A binder for this site on the polymerase beta nucleotidyltransferase domain-containing protein from Eubacteriales must meet two kinds of chemistry at once. A helix and a neighbouring strand expose nonpolar side chains that can be shielded from water, while an adjacent loop carries aspartates that need water or polar partners.

The target sequence was: MVTDLRLNQNIIERVKSESVLLICNAMDKDIRKIILYGSCSRGDFSDDSDIDIALVVACDRMEINKYGDLLAEIATKLAADYLAIVNFVCLPEKEFEERREWYPYYKNIDREGVLLYGRQVL

The starting design was a three-helix minibinder of 64 residues: SKLKEIAEAAKEAGISAETLLRLYNKMKSKFERRKARGEGSPLQLAIQEKLTENFLEVVREARQ

Co-folded model of the target and the binder:
Amino acid sequence: MVTDLRLNQNIIERVKSESVLLICNAMDKDIRKIILYGSCSRGDFSDDSDIDIALVVACDRMEINKYGDLLAEIATKLAADYLAIVNFVCLPEKEFEERREWYPYYKNIDREGVLLYGRQVL
Amino acid sequence: SKLKEIAEAAKEAGISAETLLRLYNKMKSKFERRKARGEGSPLQLAIQEKLTENFLEVVREARQ
């Protein structure tokens, strides 16, 4: 139980594992990749950083909205359990795969990110 | 008031009120900034809103 703790590597590792379990359970076959990115993936996080997680989902932009409540529940549970803010961003799989080599935001996720779940495509 | 709610939730959850206040204010600040600037997707904004609204109650429930 975390009672009064600032962000550290142990919390990041626990959140990584728990996020994979909760997301895979919630999204089932729609989830394609789960990617840690941002300062936690670079290793330059501070004790007040957010944990940034990208979700590559086999849904178009409109269909992804159906997961809003479930993602909010998961983020809230993780914040309550670990005293850490987790930011989820959903990326349609087709859009991510088409743009990850040239669109700066997706390129950074793809190159800096740590793949937590899914298959690496060559 | 919101300060009283935070103090009560912290006491019930066995965590410092300072920590809970810091997290809550950070969530709310981030949500309000993104809303005012039109940043982030509608989905991200909706998630942040629900997180901010539900956090204190879930903290009480999860840490009992």

All structures described here, and all gains, losses and neutral effects, were estimated by computation rather than measured.

Initially, the binder's second helix placed Leu23 against target Leu83 and Ile85, while its Arg22, Lys26 and Lys30 formed salt bridges to the acidic loop at Asp48 and Asp50. The third helix ran along the target's helix and strand. Each substitution was made in the binder, on the best design so far.

Changing glutamate 61 to tyrosine was predicted to be helpful, and was carried forward. Neither side chain at this third-helix position made a steady contact with the target, so the contacts did not explain the gain.

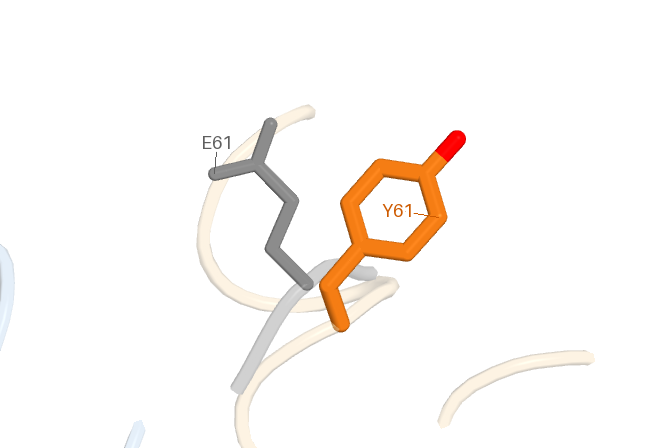
Glutamate 61 to tyrosine, with the old side chain gray and the new one orange; target residues, blue in these close-ups, are too distant to appear here. The close-ups each come from a single predicted structure, whose polar contacts are dashed; the text counts only contacts that most of the models share.

The substitution of lysine 2 to isoleucine was strongly disfavored by the calculation. This first-helix position had no persistent target partner before or after. Binder Lys30 gained packing against target Asp50, which offered no evident reason for the decline.

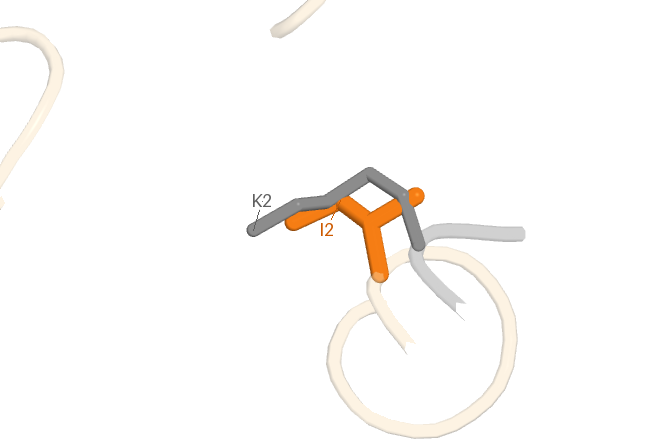
Lysine 2 to isoleucine, with no target residue near enough to draw.

The design changing leucine 23 to aspartate scored far below the best design so far. Leucine had rested on target Leu83 and Ile85, whereas the aspartate variant could not be placed reliably on the target. A carboxylate would probably lose water on this nonpolar patch without finding a compensating partner.

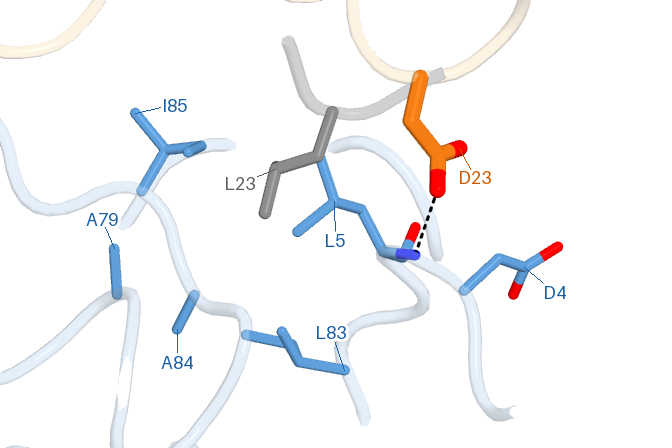
Leucine 23 to aspartate, with target Leu5, Ala79, Leu83, Ala84 and Ile85 among the residues shown.

Converting arginine 63 to proline was expected to reduce affinity sharply. The arginine, near the end of the third helix, had donated hydrogen bonds to the backbone of target Ala80 and Asp81. Proline cannot do this, kept no steady contact, and may also have disturbed the helix. A new backbone hydrogen bond between binder Ser16 and target Thr3 evidently did not compensate.

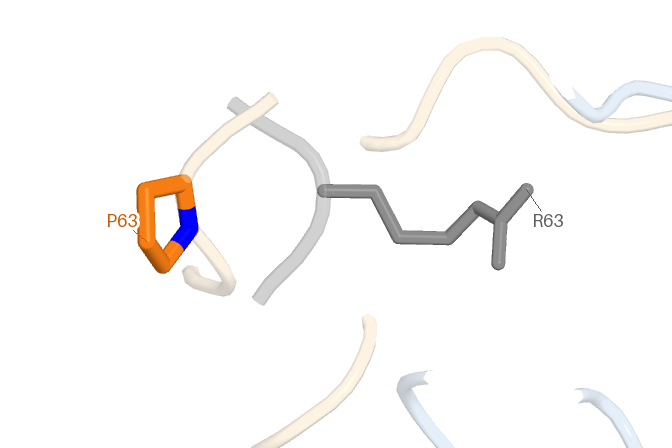
Arginine 63 to proline, with the old binder laid onto the new pose and no target residue within drawing range.

Glutamine 48 to lysine was predicted to be very harmful. The third-helix glutamine had only grazed target Asn87, yet with lysine the complex had no dependable arrangement. A neutral amide may suit this spot better than a positive charge, although so slight a contact hardly explained the size of the loss.

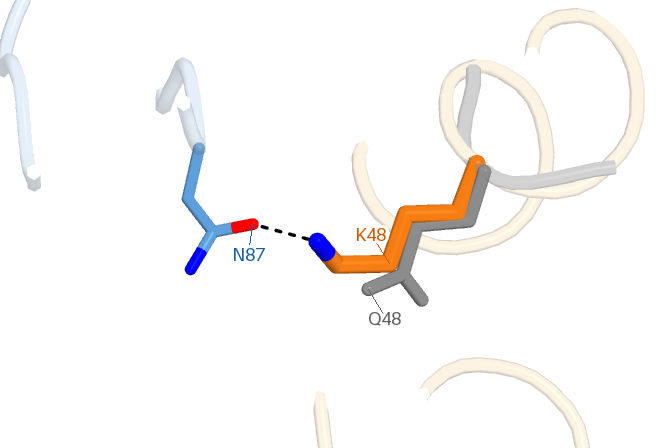
Glutamine 48 to lysine beside target Asn87.

With leucine 23 to methionine, the design was markedly inferior by the score. Methionine retained target Leu83 and Ile85 and also reached Ala79 and Ala84. Elsewhere, binder Arg22 stopped packing against target Arg6, and binder Lys26 lost its salt bridge to target Asp48. Wider reach was therefore insufficient, perhaps because a flexible chain is costly to hold in place.

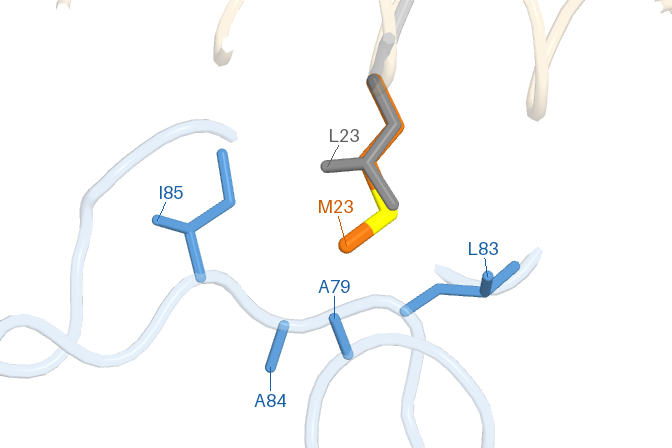
Leucine 23 to methionine among target Ala79, Leu83, Ala84 and Ile85.

The calculation favored leucine 23 to phenylalanine, which joined Tyr61 in the best design so far. The ring touched the same target residues as methionine had, suggesting that its advantage lay in a broad, rigid shape. Binder Lys30 also gained a hydrogen bond to the backbone of target Asp48 and packing against Ile85. Binder Arg22 lost its salt bridge to target Asp48, but also its contact with the like-charged target Arg6, possibly relieving repulsion.

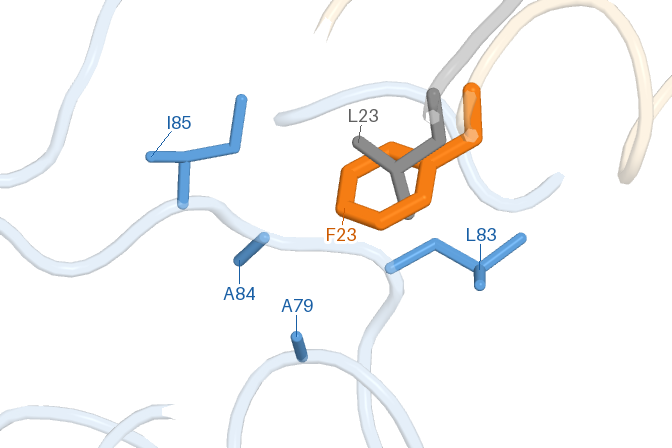
Leucine 23 to phenylalanine with target Ala79, Leu83, Ala84 and Ile85.

Truncating phenylalanine 23 to alanine was expected to reduce affinity greatly. In place of the ring's broad packing, the methyl group merely brushed target Leu5 and Leu83, and binder Leu51 lost contact with target Thr76. New contacts from binder Ile15, Lys26 and Lys30 apparently could not make up for the poorly covered patch.

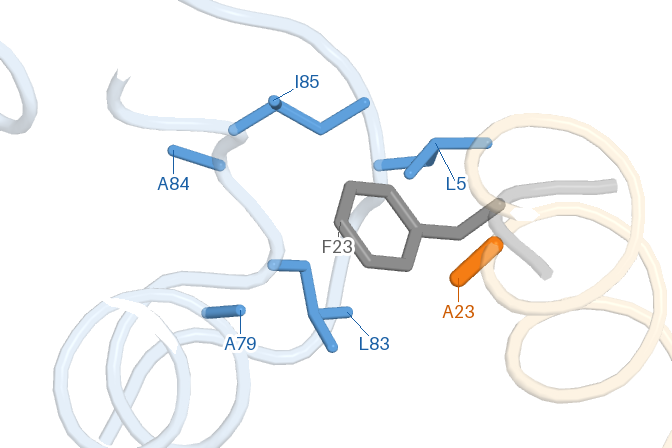
Phenylalanine 23 to alanine with target Leu5, Ala79, Leu83, Ala84 and Ile85.

Lysine 2 to isoleucine, now made in the binder containing Phe23, was predicted to be harmless but was not retained. Again, neither residue engaged the target steadily. The contrast with the earlier result showed that a substitution's computed effect can depend on the surrounding sequence, here for no reason visible in the contacts.

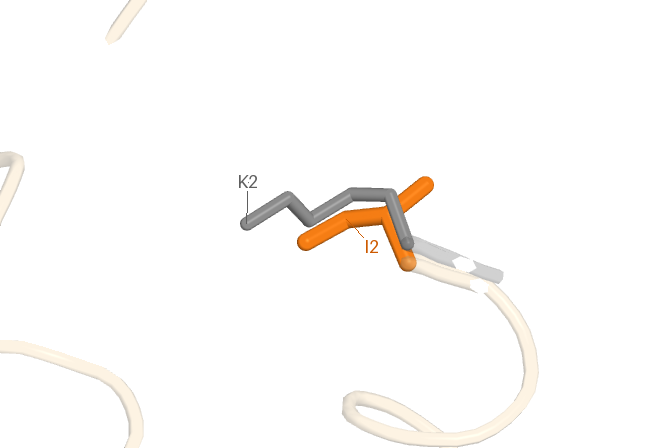
Lysine 2 to isoleucine, with the target too distant to be drawn.

Changing phenylalanine 23 to threonine gave a design that scored far below its parent. Of the ring's target partners, threonine kept only Leu83. Despite some new contacts elsewhere, binder Lys30 and Phe55 lost their packing against target Ile85 and Ala80, respectively. A short, partly polar side chain seemed unable to span this surface.

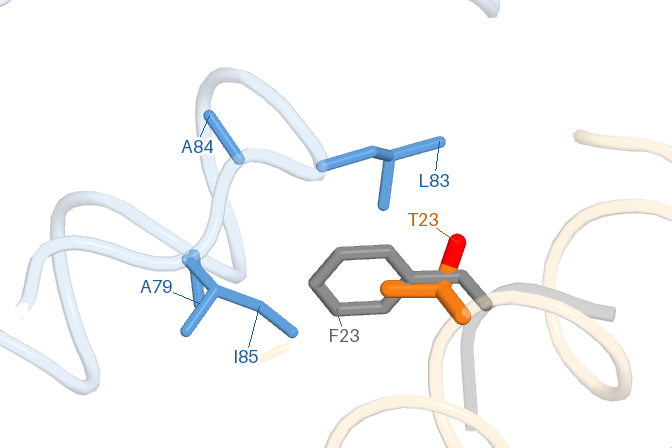
Phenylalanine 23 to threonine near target Ala79, Leu83, Ala84 and Ile85.

The calculation heavily disfavored phenylalanine 23 to arginine. Arginine lay against target Asp48 and Ile85, giving up Ala79, Leu83 and Ala84. The binder shifted, and its Lys26 and Lys30 both came off target Ile85. The charged group was plausibly drawn toward the acidic loop and away from the nonpolar patch.

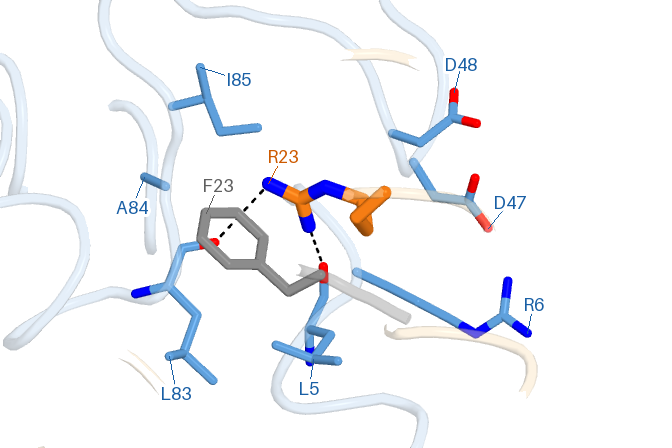
Phenylalanine 23 to arginine, with target residues including Asp47, Asp48, Leu83 and Ile85.

Enlarging leucine 43 to tryptophan was predicted to be harmful. Early in the third helix, leucine had contacted target Cys90, and tryptophan added Ile64, Asn65, Gly68 and Leu71. However, binder Gln44 lost its packing against target Val89. The bulky indole may have gained its contacts at the expense of the helix's fit.

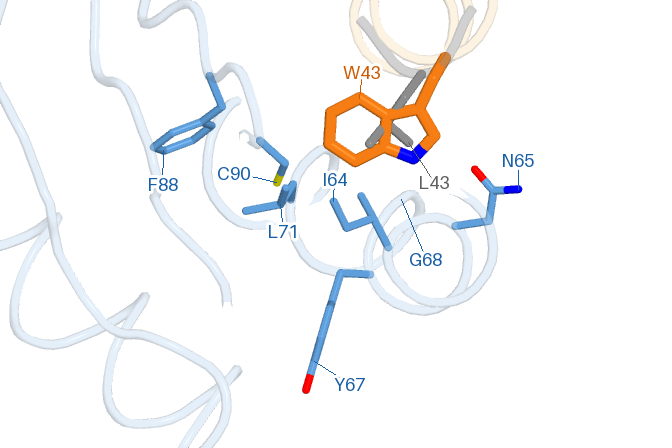
Leucine 43 to tryptophan, with target residues including Ile64, Asn65, Gly68, Leu71 and Cys90.

Phenylalanine 55 to isoleucine was superior by the score and was kept alongside Phe23 and Tyr61. Packing at this third-helix position moved from target Ala79 and Ala80 to Thr76 and Ala79. The binder's first helix and following loop now engaged: its Lys2 formed a salt bridge with target Glu73, its Ile6 met target Lys77, and its Gly14 made a backbone hydrogen bond with target Val2. Binder Lys26, Val58 and Val59 lost packing contacts. The smaller side chain may have let the bundle settle differently against the target helix.

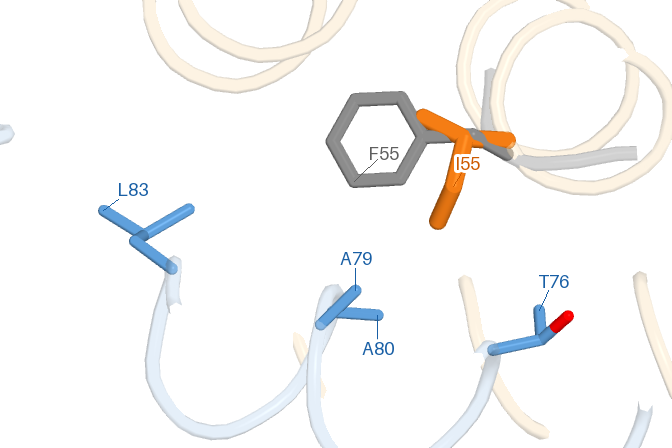
Phenylalanine 55 to isoleucine with target Thr76, Ala79, Ala80 and Leu83.

Shortening leucine 51 to valine left the score essentially unchanged, and leucine was retained. Contact from this third-helix position moved from target Ala75 and Thr76 to Ala72 and Ala75. Binder Ile55 exchanged target Thr76 for Ala80, while binder Thr19 and Leu43 lost some packing. Either aliphatic side chain appeared adequate here.

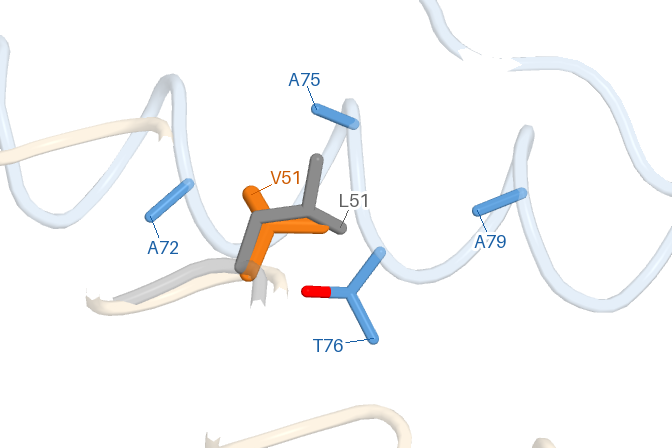
Leucine 51 to valine with target Ala72, Ala75, Thr76 and Ala79.

Glutamine 44 to arginine was neither favored nor disfavored, and was not adopted. Glutamine had packed from the third helix against target Val89, whereas arginine only skimmed Tyr37, Asn87, Phe88 and Val89. The original contact thus seemed to contribute little.

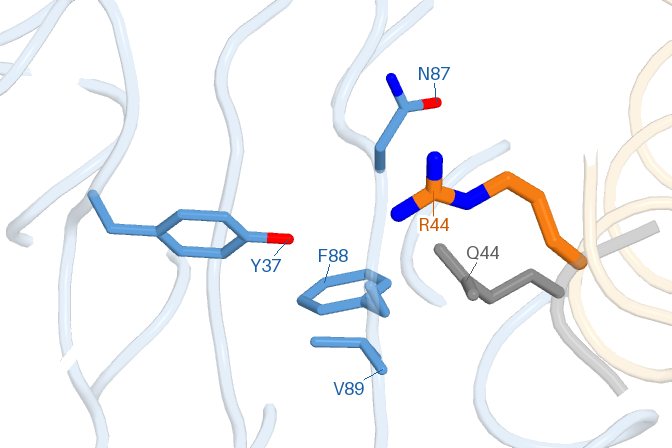
Glutamine 44 to arginine with target Tyr37, Asn87, Phe88 and Val89.

The change of alanine 9 to serine was expected to leave affinity about the same, and was set aside. In the first helix, a marginal contact with target Asp81 became a hydrogen bond, and binder Ala10 and Ile15 gained packing against target Ala80 and Asp81, respectively. The new bond may simply have replaced comparable bonds to water.

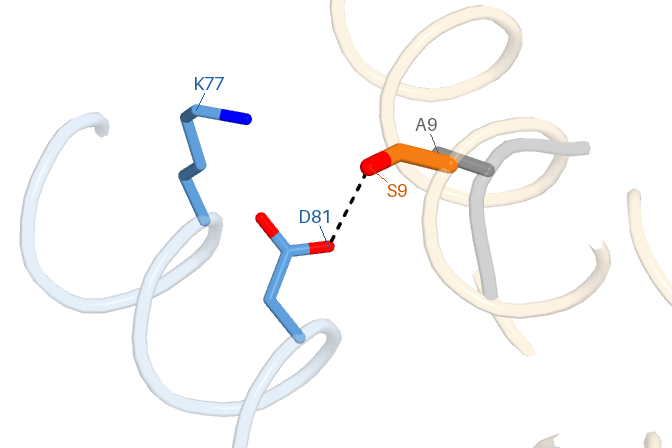
Alanine 9 to serine near target Lys77 and Asp81.

A design carrying glutamine 44 to glutamate scored about level with the best design so far and did not replace it. The similarly shaped glutamate preserved packing against target Val89, and its charge brought no apparent benefit or penalty.

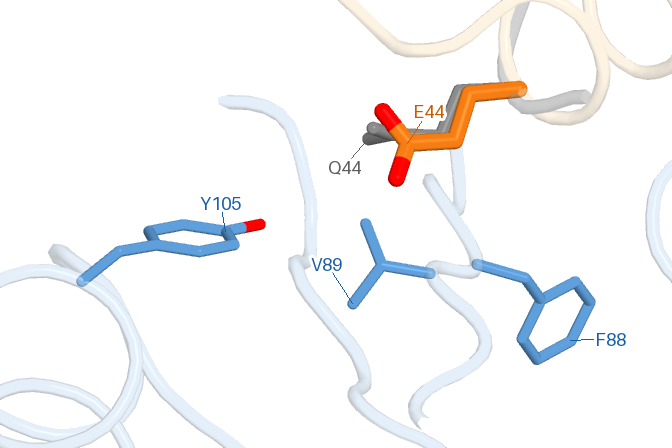
Glutamine 44 to glutamate with target Phe88, Val89 and Tyr105.

Glutamine 44 to valine was predicted to be harmless, though not helpful, so glutamine remained. Packing against target Val89 gave way to glancing contact with Phe88 and Val89, again suggesting that little depended on this side chain.

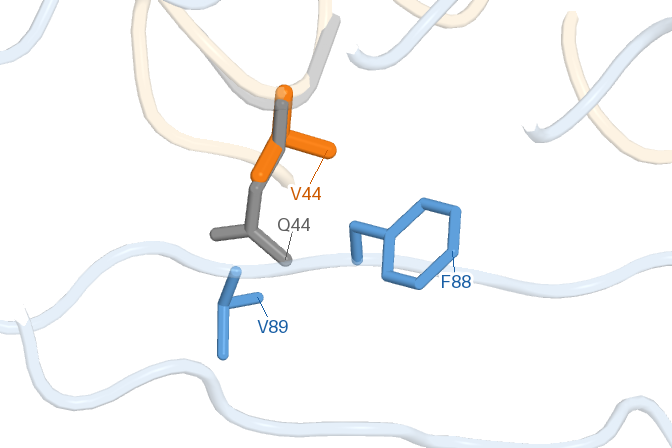
Glutamine 44 to valine beside target Phe88 and Val89.

The best design overall combined glutamate 61 to tyrosine, leucine 23 to phenylalanine and phenylalanine 55 to isoleucine. It scored far above the starting design, and its interface was predicted with confidence.

Its sequence was: SKLKEIAEAAKEAGISAETLLRFYNKMKSKFERRKARGEGSPLQLAIQEKLTENILEVVRYARQ

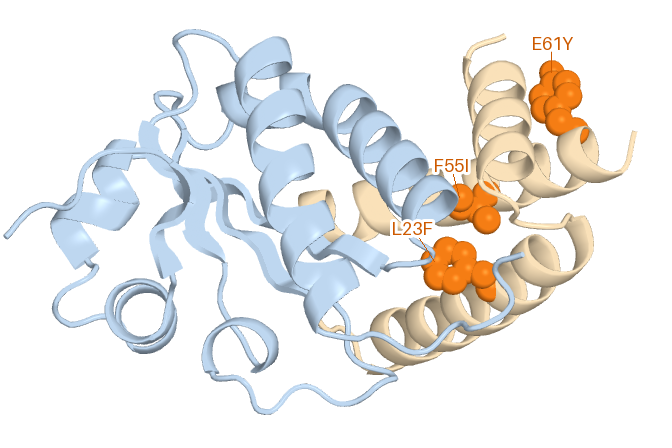
The whole final complex, with the target pale blue, the binder pale orange and the side chains that differ from the start as orange spheres.

Taken together, the predictions favored a broad aromatic side chain at binder position 23, where phenylalanine covered target Leu5, Ala79, Leu83, Ala84 and Ile85. Leucine served less well, and small, polar or charged residues and the flexible methionine fared far worse. Along the target helix, they favored moderately sized aliphatic side chains, represented by binder Leu43, Ile47, Leu51 and Ile55, although position 47 was never varied. Valine was tolerated at 51, but tryptophan at 43 and phenylalanine at 55 were inferior to their smaller counterparts.

Around this nonpolar centre, the best model paired binder Lys26, Lys30 and Arg34 with the target loop bearing Asp48 and Asp50, and binder Lys2 with target Glu73, though these salt bridges were not tested individually. The predictions preferred glutamine to lysine at binder position 48, where it finally hydrogen-bonded to target Asn87. They also favored tyrosine at 61, without an evident contact, argued against proline at 63, and allowed considerable freedom at 44. Overall, they rewarded side chains whose shape and polarity suited the local surface, and gave no consistent advantage to those that simply touched more of it.